Fitting an antibody Fv to a DUF3037 family protein

How does a binder cover exposed aromatic and aliphatic side chains while accommodating the charged and polar groups around them? That was the problem posed by this site, a patch of helices and loops on a DUF3037 family protein from Actinomycetes. All structures and binding effects described here were computed, and none was measured.

Target sequence: MSTLAYQYVVLRAVPRIEREEFVNIAVVLHCKESNYLALRSGPWRERVLALDPAADTGAIARSLEGVAQVCAPPDGHFASEMTTSERFGWLAAPRSVVVQPGPAHGGTTADPVAQLTALCSEYVDVPRDS

Starting Fv: VH: EVQLEESGPELVKPGASVKISCKASGYSITTALMNWLRQKPGQGLEWIGWVFKDKAKYNEKFKDKATLTADTSSSIVYMHLSSLTSDDNAVYFCTRFTLDDYFDYWGEGTLLTVSS VL: DILMTQTPLSLPVSLGDQASISCRSSQSLQYSKGIYFLEWYLQKPGQSPTLLIYKASNRFSGVPDRFSGSGSGTDFTLKISRVEAEDLGVYYCFQGLKLPGTFGAGTKLEVK

Folding the sequences together gives this model.
């Protein structure tokens, strides 16, 4: 059984950048050895609106769509000329927009797809039994 | 706030080379693709290419004319234009291409004049 | 390369008129259902271009609601409901679906 090194960032919705308040909305995971780069989001709309009832959830959704496009760009797109390592670096770099990455973390896994699911559940879903 | 500050106007002789700079502030240049565009006098816009860290991609039309580099520590990107002729007379813009797939911030443009 | 064809190349108007600018691409700009990588930029005299519309129909932040974009596939339209003096300049459509990214030739919006 091979163990694969991975890295990830948690994506945050930041409805008002100047207030520095955020809600975790998705995870992006990269595994170089399997050439895996993917986004998984969880239910975020209600939590974002609870933080800021005036939040532009459409803008947040469009930003997540942009992240998904960088994870799996169409042929010939600006991002398709980059490796998964380069694209992860782009997605993980700090920036001042309504959807921002948190710190990069790493680990090892036998199954990057399952790992992404588990991380998204841990960071984005609201725990009920903890 | 995001700002892109281009180097000033250049007046050069035919056959020379020039290096135009674009200094970014208010964001990390590792979060977006820095692009260069050309606008000849009285004409439209042409995409030259982009640079991201140590990687660049070029419009085939410009692959033998332009070289794009980035210095992430100083937050400056450069475009080197070689073997200049009067055909290279233009304003050259740097602009940021973000994850939202558009050019949101632009430099003021660098006027290049190749005197014959 | 994807060819972008704008019509008209020159659009004389009276202030207060509606203006309509067409952009056609040589290939579909569809990325996914309902998502088209088509943008509109305005370049005022002596200035850098500024973004107006992205993904065919979304107004960029700060753009007045008199600007609207529409279209699908290969045919796209920018409309200005009531032209103001600050709207004068050259309008460009741009496709970012496939490299090289390409612009239309521009439409000069000018007073009659």

Binder residues are marked HC (heavy chain) or LC (light chain), numbered sequentially along each chain; unmarked residues belong to the target. Initially, HC Leu33, HC Trp50 and HC Phe52 lay against the patch formed by Phe78, Met82 and Trp90, while the light chain reached from Arg62 to Phe78. Each candidate was built on, and compared with, the parent, meaning the best design so far.

The first candidate combined HC Phe97 to Trp, HC Leu99 to Val and HC Asp101 to Asn, and its predicted binding was better than the parent's. In these CDR-H3 swaps, the larger ring stayed against Phe78, and the valine kept Val70, Trp90 and Leu91 while adding Arg95. The asparagine retained a hydrogen bond to His77 and gained one to Gln69, plausibly because an amide can donate as well as accept. Their separate contributions were unresolved, and all three were carried forward.

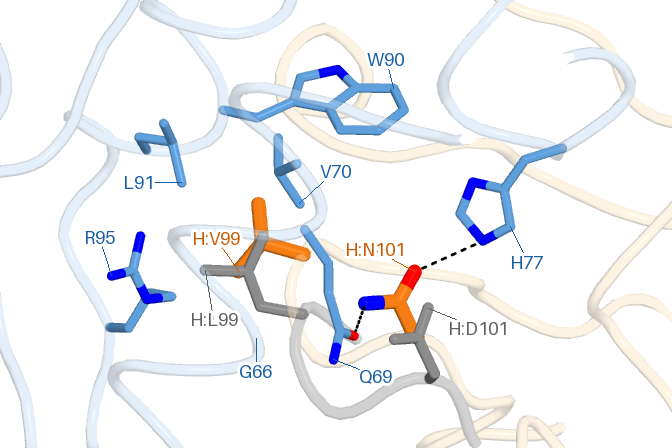
HC Leu99 to Val and HC Asp101 to Asn near Gln69, His77 and Trp90, with old side chains gray, new ones orange and target residues blue. The close-ups each come from a single predicted structure, whose polar contacts are dashed; the discussion ignores those that don't recur across predictions.

Next came HC Thr31 to Leu, HC Val99 to Ala and LC Tyr54 to Arg. Of the two designs, the parent was predicted to bind far better, and the candidate could not be docked reliably. Alanine may have left a gap beside Trp90 and Leu91, leucine may have crowded Ala93, or arginine may have repelled Arg62.

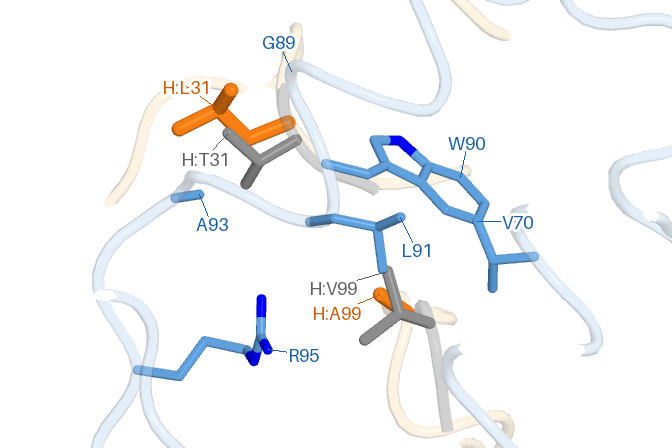
HC Val99 to Ala and HC Thr31 to Leu near Trp90, Leu91 and Ala93.

As for LC Tyr31 to Phe, LC Tyr54 to Thr and LC Leu99 to Phe, modelled binding ended up far worse, with no trustworthy pose. LC Tyr31 had rested on Gln69 and Pro74, and LC Tyr54 had grazed Arg62. LC Leu99 had nestled against His77 and Phe78, where a rigid ring might not fit.

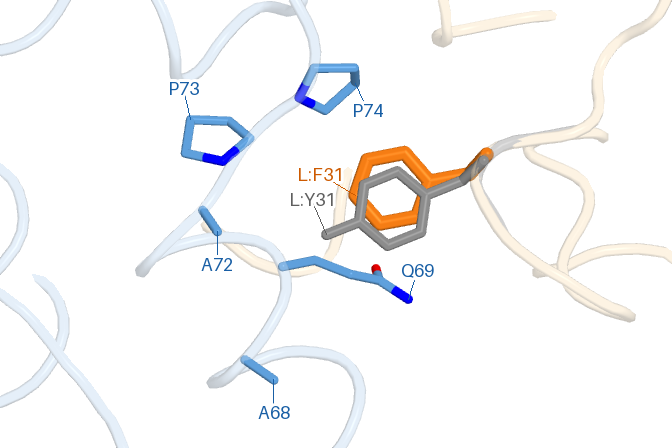
LC Tyr31 to Phe near Gln69 and Pro74, with the candidate overlaid on the parent's pose.

A candidate with LC Tyr31 to Arg, LC Phe37 to Ser and LC Leu99 to Asn was predicted to perform about like the parent. The arginine kept Gln69, but the other two positions lost their hold on the target. Meanwhile HC Lys53 gained a salt bridge to Glu86 and HC Thr30 a backbone hydrogen bond to Trp90, perhaps compensating. The parent stayed.

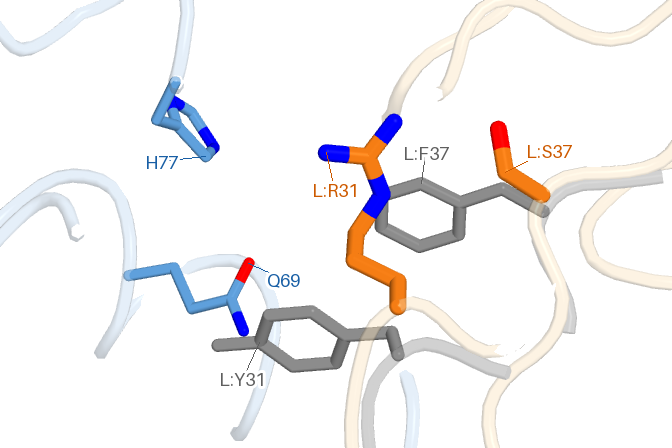
LC Tyr31 to Arg and LC Phe37 to Ser near Gln69 and His77, with the parent overlaid on the new pose.

Introducing HC Phe52 to Gln, LC Ile35 to Val and LC Leu99 to Ile made a far looser predicted partner, whose placement was uncertain. HC Phe52 in CDR-H2 had covered Met82, Glu86 and Trp90, so losing its ring was a plausible cause. The milder swaps, beside Glu65 and Phe78 respectively, could also have contributed.

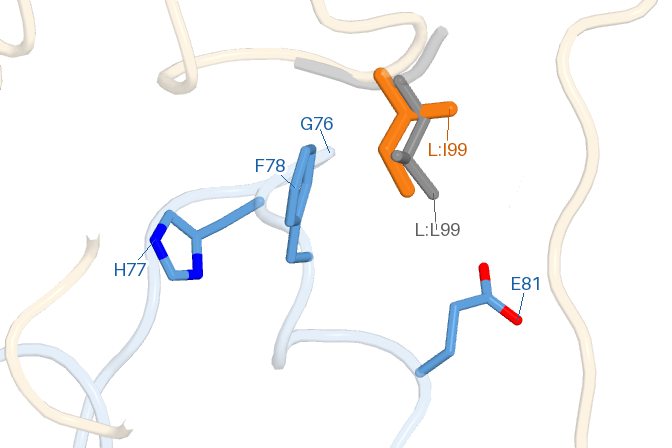
LC Leu99 to Ile near Gly76, His77 and Phe78.

With HC Thr31 to Ser alone, predicted binding went up. The threonine had leaned on Ala93, whereas the serine made a backbone hydrogen bond to Trp90, one seen in the starting design but absent from the parent. Removing a methyl probably let CDR-H1 settle more comfortably. HC Asp100 also gained contact with Ser63, and this candidate became the parent.

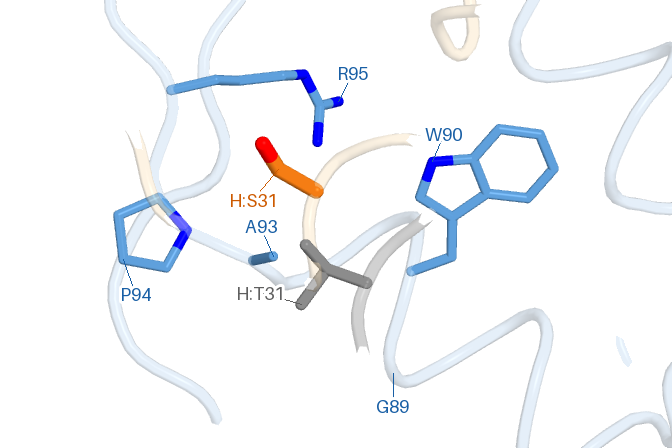
HC Thr31 to Ser near Trp90 and Ala93.

Three CDR-L3 swaps followed: LC Gly96 to Thr, LC Lys98 to Pro and LC Leu99 to Asp. Computed binding was far worse, and no dependable pose emerged. The parent's loop skirted Asp75 through Phe78, with LC Leu99 bonded backbone to backbone with Gly76. Threonine and proline could have distorted it, while aspartate brought charge beside an aromatic ring.

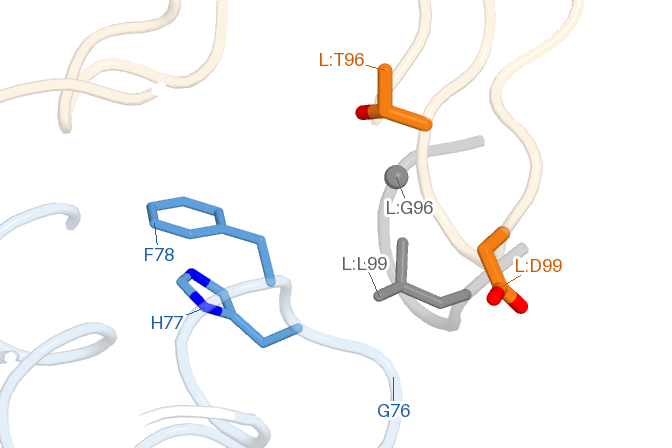
LC Leu99 to Asp and LC Gly96 to Thr near Gly76, His77 and Phe78.

Between the parent and a candidate carrying LC Lys33 to Arg, LC Lys55 to Ser and LC Asn58 to Ala, the better predicted binder was the candidate. LC position 33 had no stable contact either way, and both CDR-L2 swaps gave up hydrogen bonds to Arg62. Shorter side chains may have let the heavy chain seat better, since HC Val99 gained Val67 and HC Lys55 gained Met82. All three were kept.

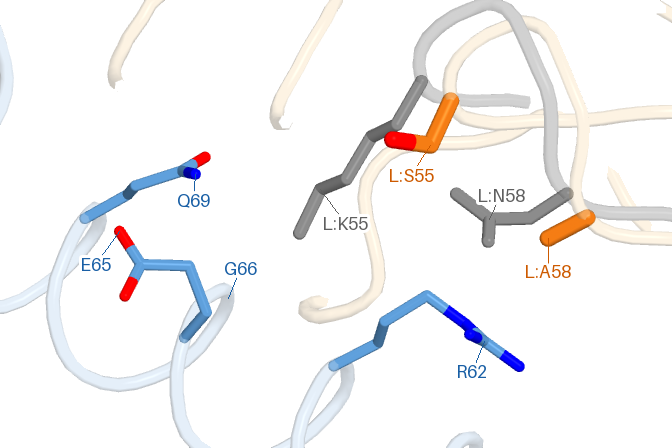
LC Lys55 to Ser and LC Asn58 to Ala near Arg62 and Glu65.

With LC Tyr31 to Arg, LC Phe94 to Met and LC Lys98 to Asn, the binder ended up worse in the model. The arginine formed a salt bridge with Glu65 but abandoned Gln69 and Pro74, and the other two lost glancing contacts. The pose shifted, and HC Ser31 lost its bond to Trp90. The new charge pair apparently did not repay those losses.

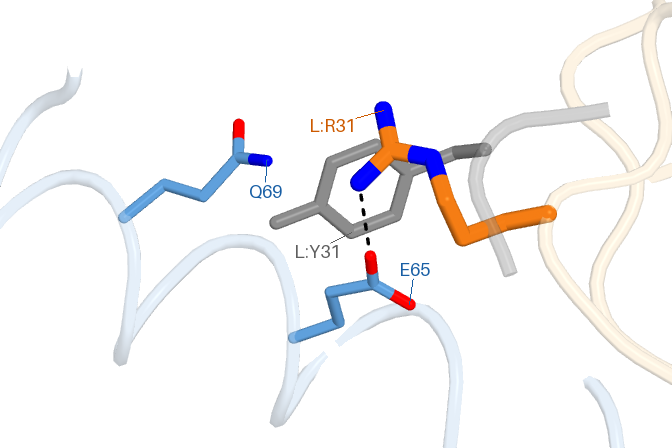
LC Tyr31 to Arg near Glu65 and Gln69, with the parent overlaid on the new pose.

Assessed alone, the reversal LC Ser55 to Lys was predicted to underperform the parent. Where serine had no lasting contact, lysine bonded to the Arg62 backbone and paired with Glu65. However, the heavy chain lost contacts with Val67, Met82 and Ala93. This suggested that an exposed salt bridge was worth less than that packing, and that serine had contributed to the earlier gain.

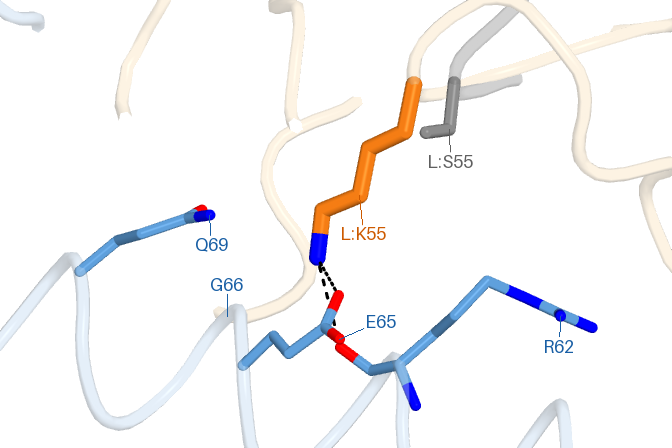
LC Ser55 to Lys near Arg62 and Glu65.

Adding HC Thr30 to Trp, LC Ala58 to Gln and LC Phe94 to Tyr gave the target a far looser predicted partner. All three sat at the fringe, and the larger replacements at most brushed the target, the tryptophan at Glu86 and Trp90 and the glutamine around Arg62. The added bulk may have displaced the binder, for the pose moved and HC Ser31 lost both Trp90 and Ala93.

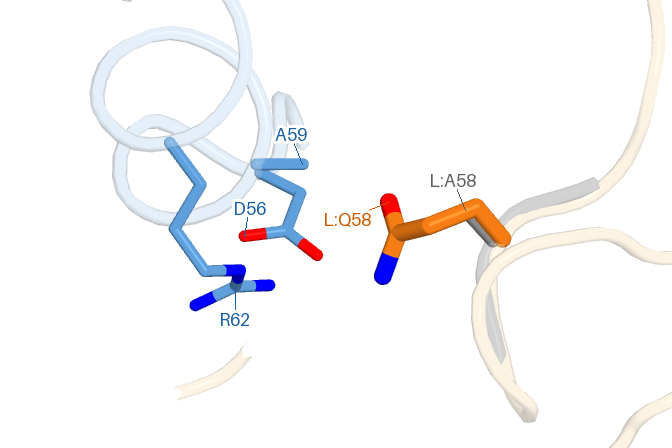
LC Ala58 to Gln near Asp56, Ala59 and Arg62, with the parent overlaid on the new pose.

With HC Thr30 to Leu, HC Asp100 to Tyr and LC Gly96 to Ser, expected binding went down. The tyrosine traded a hydrogen bond to Ser63 for bonds to Arg95 and the target's Val99 backbone, the serine met Phe78, and the leucine only skimmed Trp90. Those gains did not explain the decline, though lost hydrogen bonds from HC Ser31 to Trp90 and HC Trp50 to Phe78 might have.

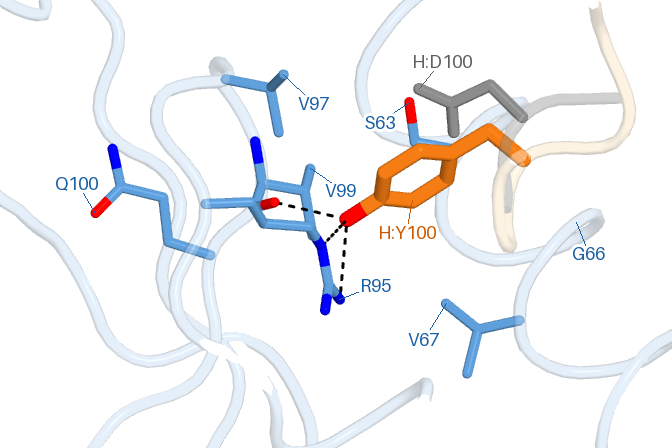
HC Asp100 to Tyr near the target's Ser63, Arg95, Val97 and Val99.

The single swap HC Asn101 to Glu was predicted to be far worse than the parent. A hydrogen bond to Gln69 gave way to one with His77, while HC Ser31 lost its contacts and HC Leu33 left Met82. Like the original aspartate, glutamate could only accept hydrogen bonds through its charged end, and its extra length may have disturbed the fit.

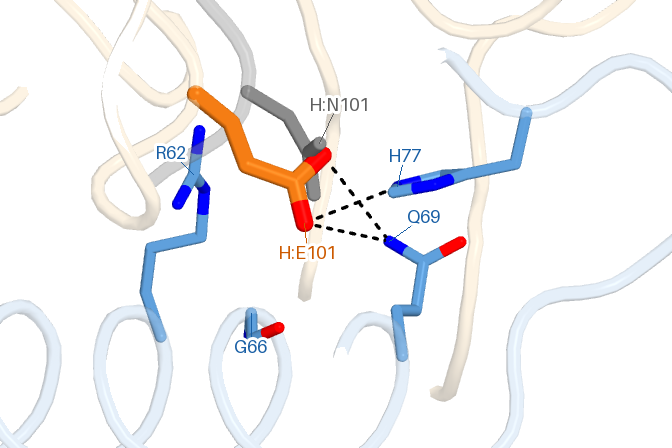
HC Asn101 to Glu near Gln69 and His77.

Of the parent and the HC Lys57 to Tyr candidate, the candidate was the better predicted binder. This CDR-H2 position lost its salt bridge to Glu81 but still lay against that residue. A ring may have covered it better than a flexible lysine, although the contacts did not settle why. The swap was kept.

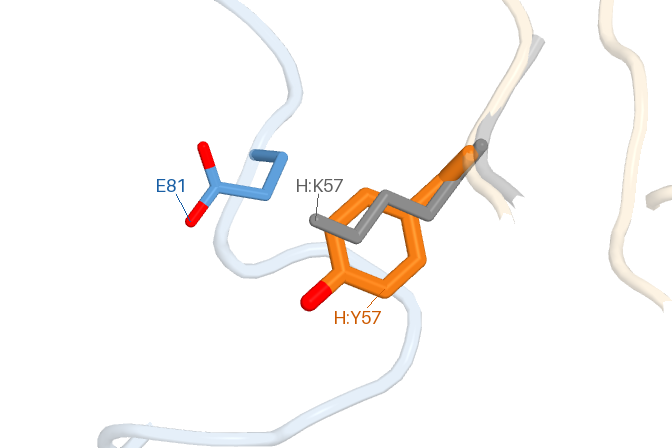
HC Lys57 to Tyr beside Glu81.

That candidate was the best overall, with a confidently modelled interface and far better predicted binding than the start. It carried HC Ser31, HC Tyr57, HC Trp97, HC Val99, HC Asn101, LC Arg33, LC Ser55 and LC Ala58.

Final Fv: VH: EVQLEESGPELVKPGASVKISCKASGYSITSALMNWLRQKPGQGLEWIGWVFKDKAYYNEKFKDKATLTADTSSSIVYMHLSSLTSDDNAVYFCTRWTVDNYFDYWGEGTLLTVSS VL: DILMTQTPLSLPVSLGDQASISCRSSQSLQYSRGIYFLEWYLQKPGQSPTLLIYSASARFSGVPDRFSGSGSGTDFTLKISRVEAEDLGVYYCFQGLKLPGTFGAGTKLEVK

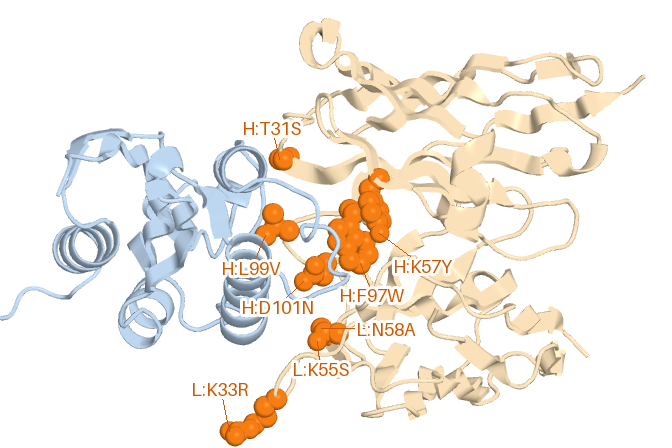
The whole final complex, with the target pale blue, the binder pale orange and side chains changed from the start as orange spheres.

For this target, the predictions favored aromatic and aliphatic cover over Phe78, Met82 and Trp90, supplied by HC Leu33, HC Trp47, HC Trp50, HC Phe52 and HC Trp97, with HC Val99 beside Leu91. Single swaps supported a small HC Ser31 by Trp90, a neutral amide at HC Asn101 facing Gln69, an aromatic HC Tyr57 on Glu81 and a short LC Ser55 near Arg62. HC Lys55 paired with Glu86, and HC Asp100 bonded to Ser63. LC Tyr31, LC Phe37 and LC Leu99 covered the stretch from Gln69 to Phe78, although one joint replacement was tolerated.

The predictions argued against glutamate at HC position 101 and against salt bridges gained at the expense of heavy-chain packing. Less certainly, because those swaps came in groups, they disfavored bulk at the fringe, stripping hydrophobic cover from Trp90 and reshaping CDR-L3.